Interviewer: An arginine stands out on our target, phosphopantetheine adenylyltransferase from Alphaproteobacteria: the starting design, a 79-residue minibinder, cradles it with nonpolar side chains and the backbone of a loop.

The target sequence: MINSKETTRIGFYPGTFDPITNGHLDIIKRAVGLVDKLIIGVALNENKSPLWSLEERVECIHAALVEEFGEDYRILGNGECAIKVVGFGNLLVDCVKEHNASVIIRGLRQATDFDMEFQMCLMNQRLAPDIETIFLVATEQNRSIASSVVKEVARLGGDISSFVPKTTLNKLRQSI

The starting binder: KKKYDLGDVMDFPSEEVRKRLEKNKKKWQEFLKEVGKDSPLNKKQLKKAKKLYKEREEIWDDKEDELAEKAREFIEENR

This is the structural model for those sequences.
Amino acid sequence: MINSKETTRIGFYPGTFDPITNGHLDIIKRAVGLVDKLIIGVALNENKSPLWSLEERVECIHAALVEEFGEDYRILGNGECAIKVVGFGNLLVDCVKEHNASVIIRGLRQATDFDMEFQMCLMNQRLAPDIETIFLVATEQNRSIASSVVKEVARLGGDISSFVPKTTLNKLRQSI
Amino acid sequence: KKKYDLGDVMDFPSEEVRKRLEKNKKKWQEFLKEVGKDSPLNKKQLKKAKKLYKEREEIWDDKEDELAEKAREFIEENR
Repeated sequence: MINSKETTRIGFYPGTFDPITNGHLDIIKRAVGLVDKLIIGVALNENKSPLWSLEERVECIHAALVEEFGEDYRILGNGECAIKVVGFGNLLVDCVKEHNASVIIRGLRQATDFDMEFQMCLMNQRLAPDIETIFLVATEQNRSIASSVVKEVARLGGDISSFVPKTTLNKLRQSI
Repeated sequence: KKKYDLGDVMDFPSEEVRKRLEKNKKKWQEFLKEVGKDSPLNKKQLKKAKKLYKEREEIWDDKEDELAEKAREFIEENR
């Protein structure tokens, strides 16, 4: 039996954000229209040695949010649809529960991503049946943007200005 | 600087990654048969479930590394 009642709908958007890209930002912009509050969860990702520390990635996300939404993005609508950025290293669904979120938001770039994401969704459903997952399909302009590809293009001297927020671009140039 | 259409970089997993994903999926299916699809997990079972979940995350990360490699090769071939 599903007990439906009026509550604040909190969405959780997980990722490594190493770096945050315009693809991520597009998903964030669309997600804030679907939930009352959005938590951007930054994974520690210890086994892959990210380009930036967790703190640096979080800082970069905040800068991108200021660029997109302005300085007051945390208090949109007097607490309604607020955006919060947190780090996490535990199991995703455990972190989602800790923050009282009920919806996981995932971006999809291509059909092959969905096949891989589908199994993860089934695992999450088994582990936390009260948490739903929704998928937002990347727009055509953003479907080819992956952090791993952006970093590689940058390392080879390619132009990534159209793939990342301006603040991210500036920081990435300093790091590579 | 030459601009590249990254849409030309094929983003699909290699056969090796595909096999690892399928094996992980089969392990999960076997786990579900062992514990029951709707039964609560005890601590030991939860630990096993988390291990299978983390294994799948690792395979996903390896797929992203392969994508980065393909992007590098594409750029180098089109300089």

How are changes to the binder judged?

Designer: Every structure and outcome here is computed, so each verdict reflects a modelled interface rather than a measurement. That arginine is target Arg126. Each step is compared with the parent sequence, the best design so far, and only improvements are carried forward.

Interviewer: We begin with p.Ala68Asn. What happens?

Designer: Ala68, on the binder's second helix, rests against target Ser148. The change is predicted to impair binding severely. Asparagine still meets Ser148, but binder Asp62 loses its salt bridge to target Lys48. The larger side chain may fit poorly and shift the helix.

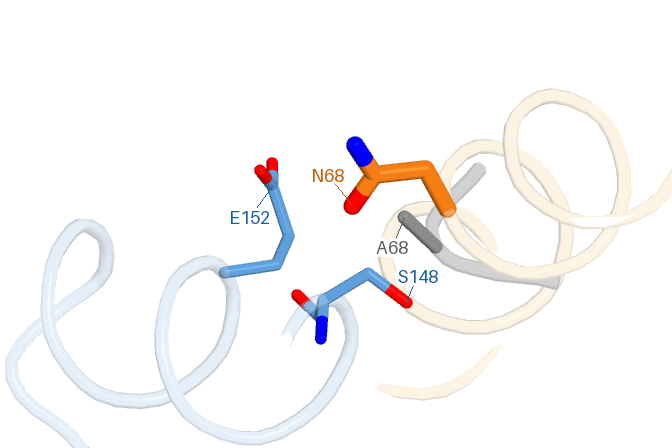
The site of p.Ala68Asn, with the old side chain gray, the new one orange, and target Ser148 and Glu152 blue. These views use one predicted model apiece and draw its polar contacts as dashes; a bond that most other predictions lack is treated as absent in the text.

Interviewer: What about p.Val35Lys?

Designer: Val35, on the binder's first helix, only grazes target Arg126. Lysine comes out behind in the prediction. It lies against the arginine, and repulsion between their positive charges probably outweighs the added packing.

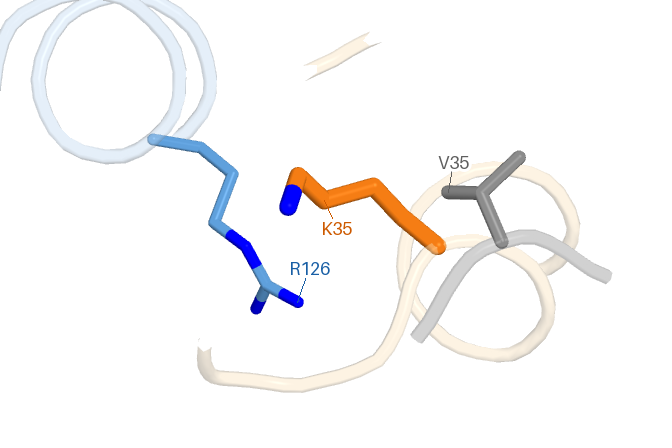
Binder p.Val35Lys with target Arg126.

Interviewer: And p.Leu21Phe?

Designer: Leu21, on the same binder helix, contacts target Met116. This is predicted to improve binding and joins the parent sequence. Phenylalanine reaches target Asp115 and Gln119 as well as Met116, while binder Lys25 gains a salt bridge to Asp115. The broad ring seems to cover this stretch of target helix more fully.

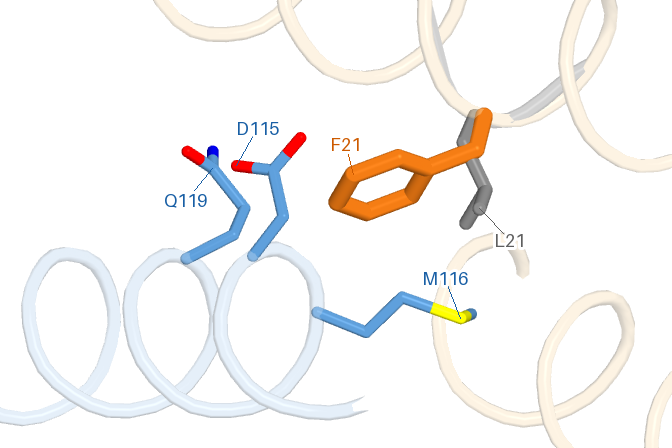
Binder p.Leu21Phe with target Asp115, Met116 and Gln119.

Interviewer: How does p.Tyr53Ile fare?

Designer: From the binder's second helix, Tyr53 touches target Leu91, Met120 and Met123 and hydrogen-bonds to Asn124. The change is predicted to be neutral, so tyrosine stays. Isoleucine keeps only the methionine contacts, suggesting that covering those nonpolar side chains is this position's main job.

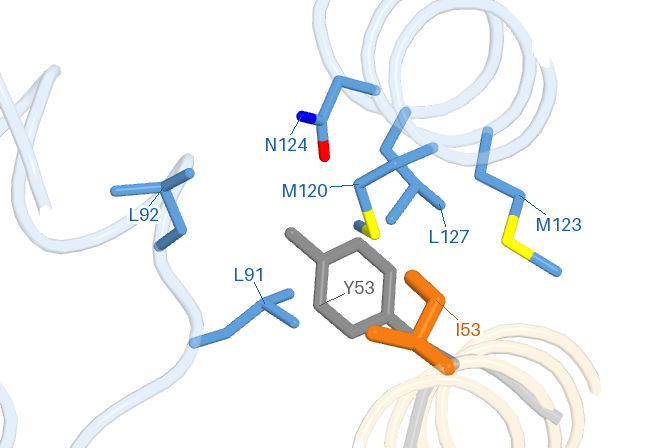
Binder p.Tyr53Ile with target Leu91, Met120, Met123, Asn124 and their neighbours.

Interviewer: The next step is p.Gly7Asp.

Designer: Gly7 sits in a binder loop, just brushing target Ser144. Predicted binding is about the same. Aspartate forms a salt bridge with target Arg143, but binder Lys1 loses contacts, so the effects may cancel.

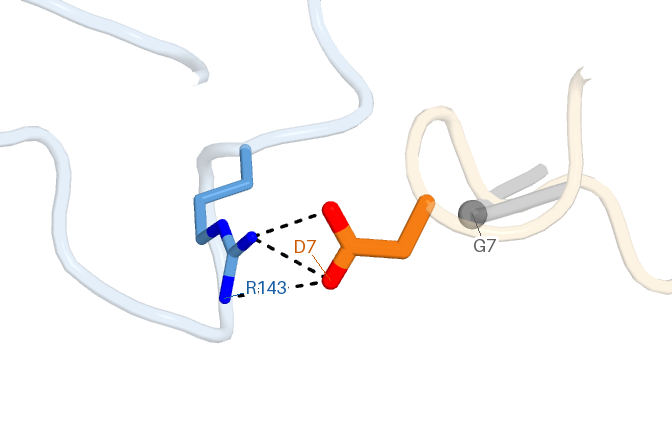
Binder p.Gly7Asp with target Arg143, the old binder overlaid on the new pose.

Interviewer: What of p.Phe12Lys together with p.Lys54Tyr?

Designer: Binder loop residue Phe12 leans on target Thr112, while Lys54, on the second helix, has no consistent partner. The pair comes out ahead in the prediction, and both enter the parent sequence. Lys12 still touches Thr112. Tyr54 settles against target Leu91 and hydrogen-bonds to its backbone, although binder Tyr53 loses its bond to target Asn124. The new tyrosine contacts are a plausible explanation, but neither change is tested alone.

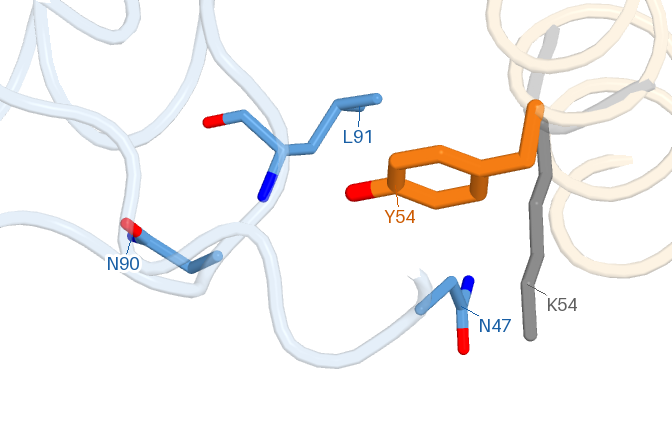
Binder p.Lys54Tyr with target Asn47, Asn90 and Leu91.

Interviewer: Then p.Leu32Phe with p.Ala68Glu?

Designer: Leu32, on the binder's first helix, flanks target Arg126, and binder Ala68 meets target Ser148. Together they are predicted to be deleterious. Phenylalanine keeps the arginine contact, while glutamate presses against target Glu152. Repulsion between the acids is a likely cause, though the ring could contribute.

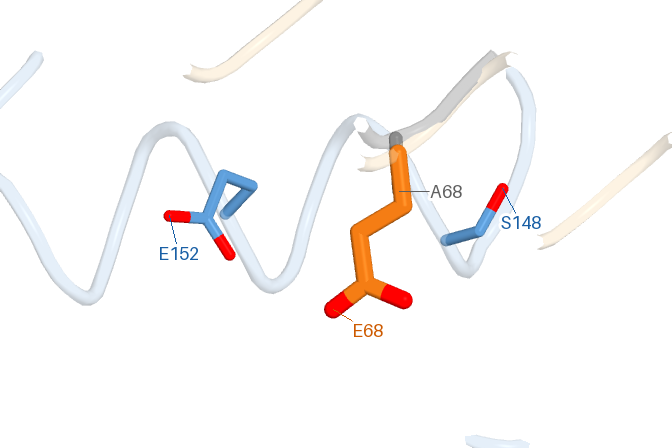
Binder p.Ala68Glu with target Ser148 and Glu152.

Interviewer: How about p.Asp11Thr and p.Gly36Gln?

Designer: Both are in binder loops. Asp11 skims target Gln110 and Thr112, and the Gly36 backbone hydrogen-bonds to target Arg126. The variant comes out level in the prediction. Threonine stays peripheral and glutamine keeps the backbone bond, though binder Lys37 loses its own bond to Arg126. Apparently neither side chain contributes much.

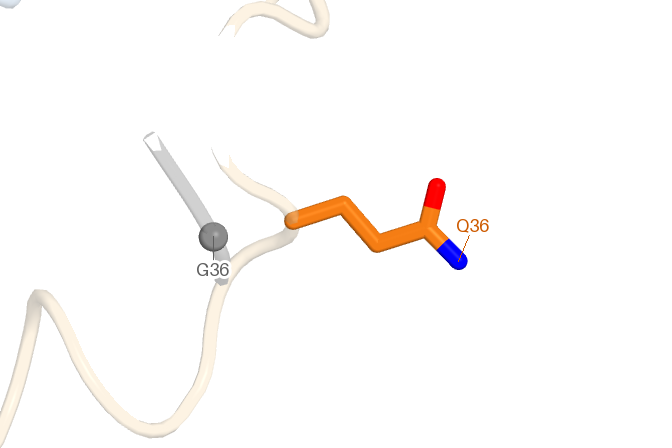
Binder p.Gly36Gln, with no target residue near enough to draw.

Interviewer: And p.Leu32Glu with p.Ser39Lys?

Designer: Both binder residues engage target Arg126, Leu32 by packing and loop residue Ser39 through its backbone. This step is predicted to be neutral. Glutamate hardly reaches the arginine and forms no salt bridge, while lysine preserves the backbone bond. A main-chain contact can survive a side-chain swap, which may explain the tolerance at position 39.

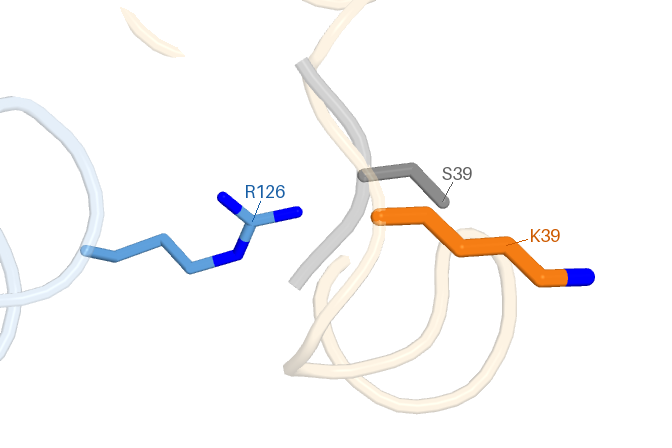
Binder p.Ser39Lys with target Arg126.

Interviewer: What does p.Ala68Gly do?

Designer: It removes the methyl group resting on target Ser148. Predicted binding is essentially unchanged. The glycine backbone hydrogen-bonds to that serine. Taken with the asparagine and glutamate variants, this suggests a close approach that suits small residues.

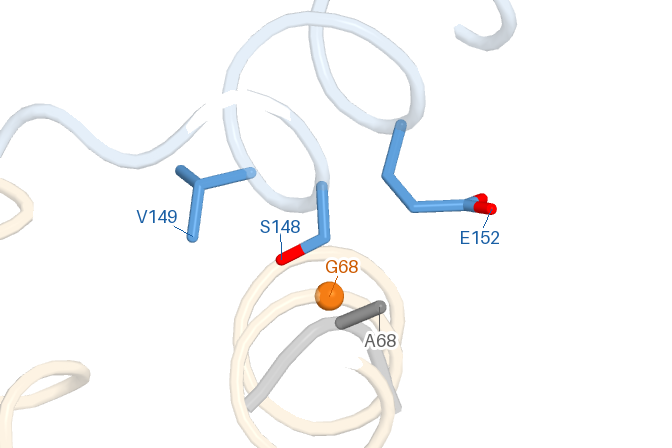
Binder p.Ala68Gly with target Ser148, Val149 and Glu152.

Interviewer: Next come p.Lys50Tyr and p.Glu64Gly.

Designer: On the binder's second helix, Lys50 touches target Leu91, while Glu64 makes a salt bridge with target Arg109 and a backbone hydrogen bond to Ser148. The pair is predicted to be strongly deleterious. The binder cannot be placed reliably, so there are no new contacts to interpret. Glycine removes the charge and may destabilize the helix, but the tyrosine could also be responsible.

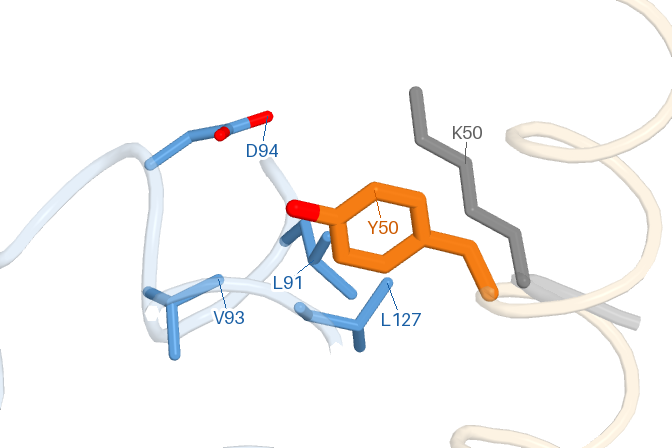
Binder p.Lys50Tyr overlaid on the earlier design's pose, with target Leu91, Val93, Asp94 and Leu127.

Interviewer: What about p.Arg56Leu?

Designer: Arg56, on that same helix, lies across target Met116, Met120 and Met123 and hydrogen-bonds to the Met116 backbone. The prediction shows no clear difference. Leucine contacts target Gln119, Met120 and Met123, and binder Lys50 gains a salt bridge as binder Lys25 loses one. Arginine may serve largely through its hydrocarbon stem, which leucine can mimic.

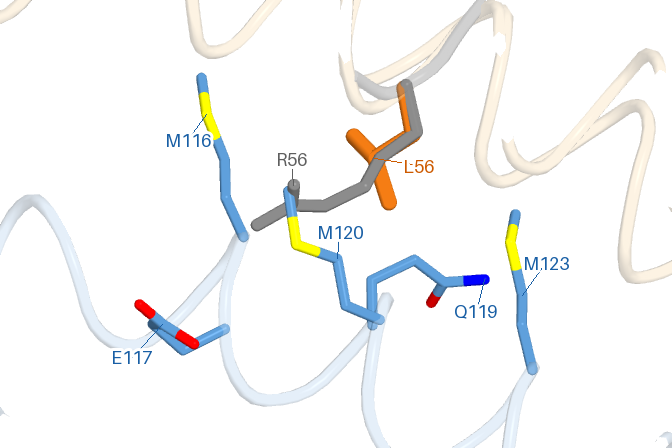
Binder p.Arg56Leu with target Met116, Glu117, Gln119, Met120 and Met123.

Interviewer: And p.Arg56Leu combined with p.Trp60Gln?

Designer: Binder Trp60, a turn beyond Arg56 and its methionine contacts, covers target Asp113, Met116 and Glu117. The combination is predicted to be neutral. Leucine spans the methionines, while glutamine touches Met116 and hydrogen-bonds to Glu117, perhaps compensating for the lost ring.

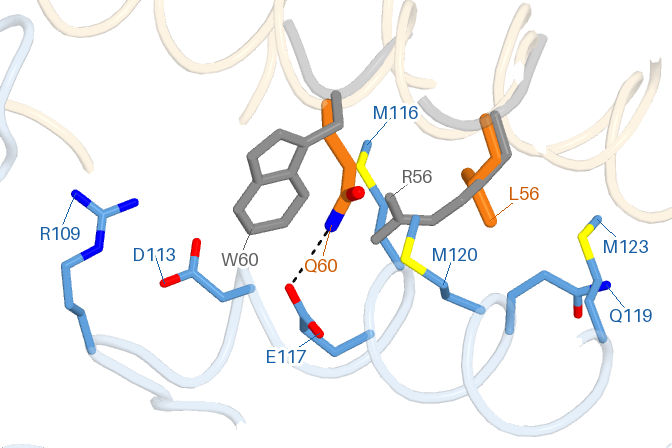
Binder p.Arg56Leu and p.Trp60Gln with target residues including Met116, Glu117, Met120 and Met123.

Interviewer: How do p.Asp38Gly and p.Trp60Lys fare?

Designer: Binder loop residue Asp38 has only a glancing contact with target Arg126, and Trp60 covers the patch just described. This variant comes out far behind in the prediction. Gly38 remains marginal. Lys60 forms a salt bridge with target Glu117 but also approaches target Arg106, and binder Leu41 and Tyr54 lose packing. Charge repulsion, a loop loosened by glycine, or both could explain it.

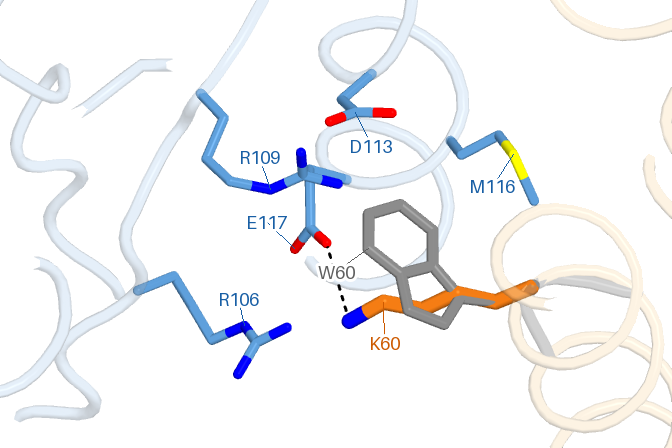
Binder p.Trp60Lys with target Arg106, Arg109, Asp113, Met116 and Glu117.

Interviewer: What happens with p.Tyr54Met and p.Ala71Ile?

Designer: Binder Tyr54 holds target Leu91, and Ala71, further along the second helix, faces target Val149. These changes are predicted to impair binding. Methionine finds no lasting partner, while isoleucine still meets Val149. Losing the tyrosine's contacts may matter, as may extra bulk at position 71, but this step cannot separate them.

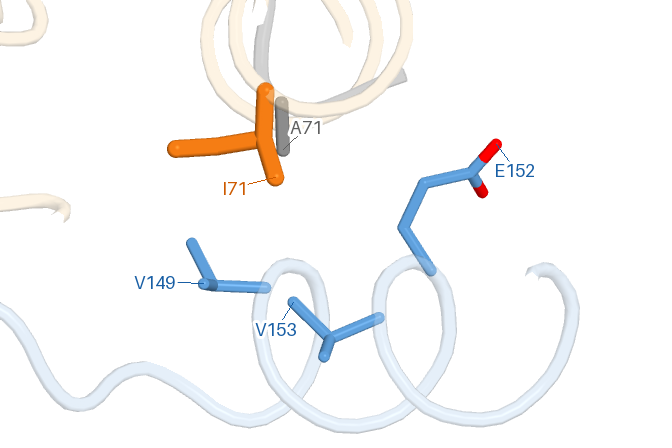
Binder p.Ala71Ile with target Val149, Glu152 and Val153.

Interviewer: Which design is best overall?

Designer: The one carrying p.Phe12Lys, p.Leu21Phe and p.Lys54Tyr. It is predicted to bind better than the start, with a confidently modelled interface.

Its sequence: KKKYDLGDVMDKPSEEVRKRFEKNKKKWQEFLKEVGKDSPLNKKQLKKAKKLYYEREEIWDDKEDELAEKAREFIEENR

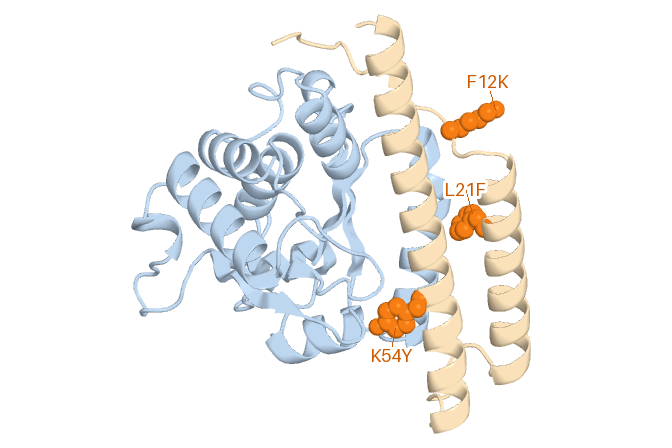
The final complex, with the target pale blue, the binder pale orange and side chains that differ from the start as orange spheres.

Interviewer: So what does this target want from a binder?

Designer: The predictions favor nonpolar cover over target Met116, Met120 and Met123. Phenylalanine at binder position 21 is the only gain traced to a single change, while 53 also accepts isoleucine and 56 accepts leucine. Tyrosine at binder 54, reaching target Leu91, is favored in company with lysine at 12.

Around target Arg126, the modelled binder packs Trp28, Leu32 and Leu41 and offers backbone hydrogen bonds from a loop that tolerates several substitutions. Binder position 68 appears to need a small residue such as alanine or glycine, and 60 takes tryptophan, or glutamine alongside leucine at 56.

The predictions disfavor asparagine at binder 68 and lysine at 35, beside the target's arginine. Less certainly, because the changes come in pairs, they argue for keeping binder Glu64 opposite target Arg109, and for avoiding lysine at binder 60, an acid at 68 and added bulk at 71.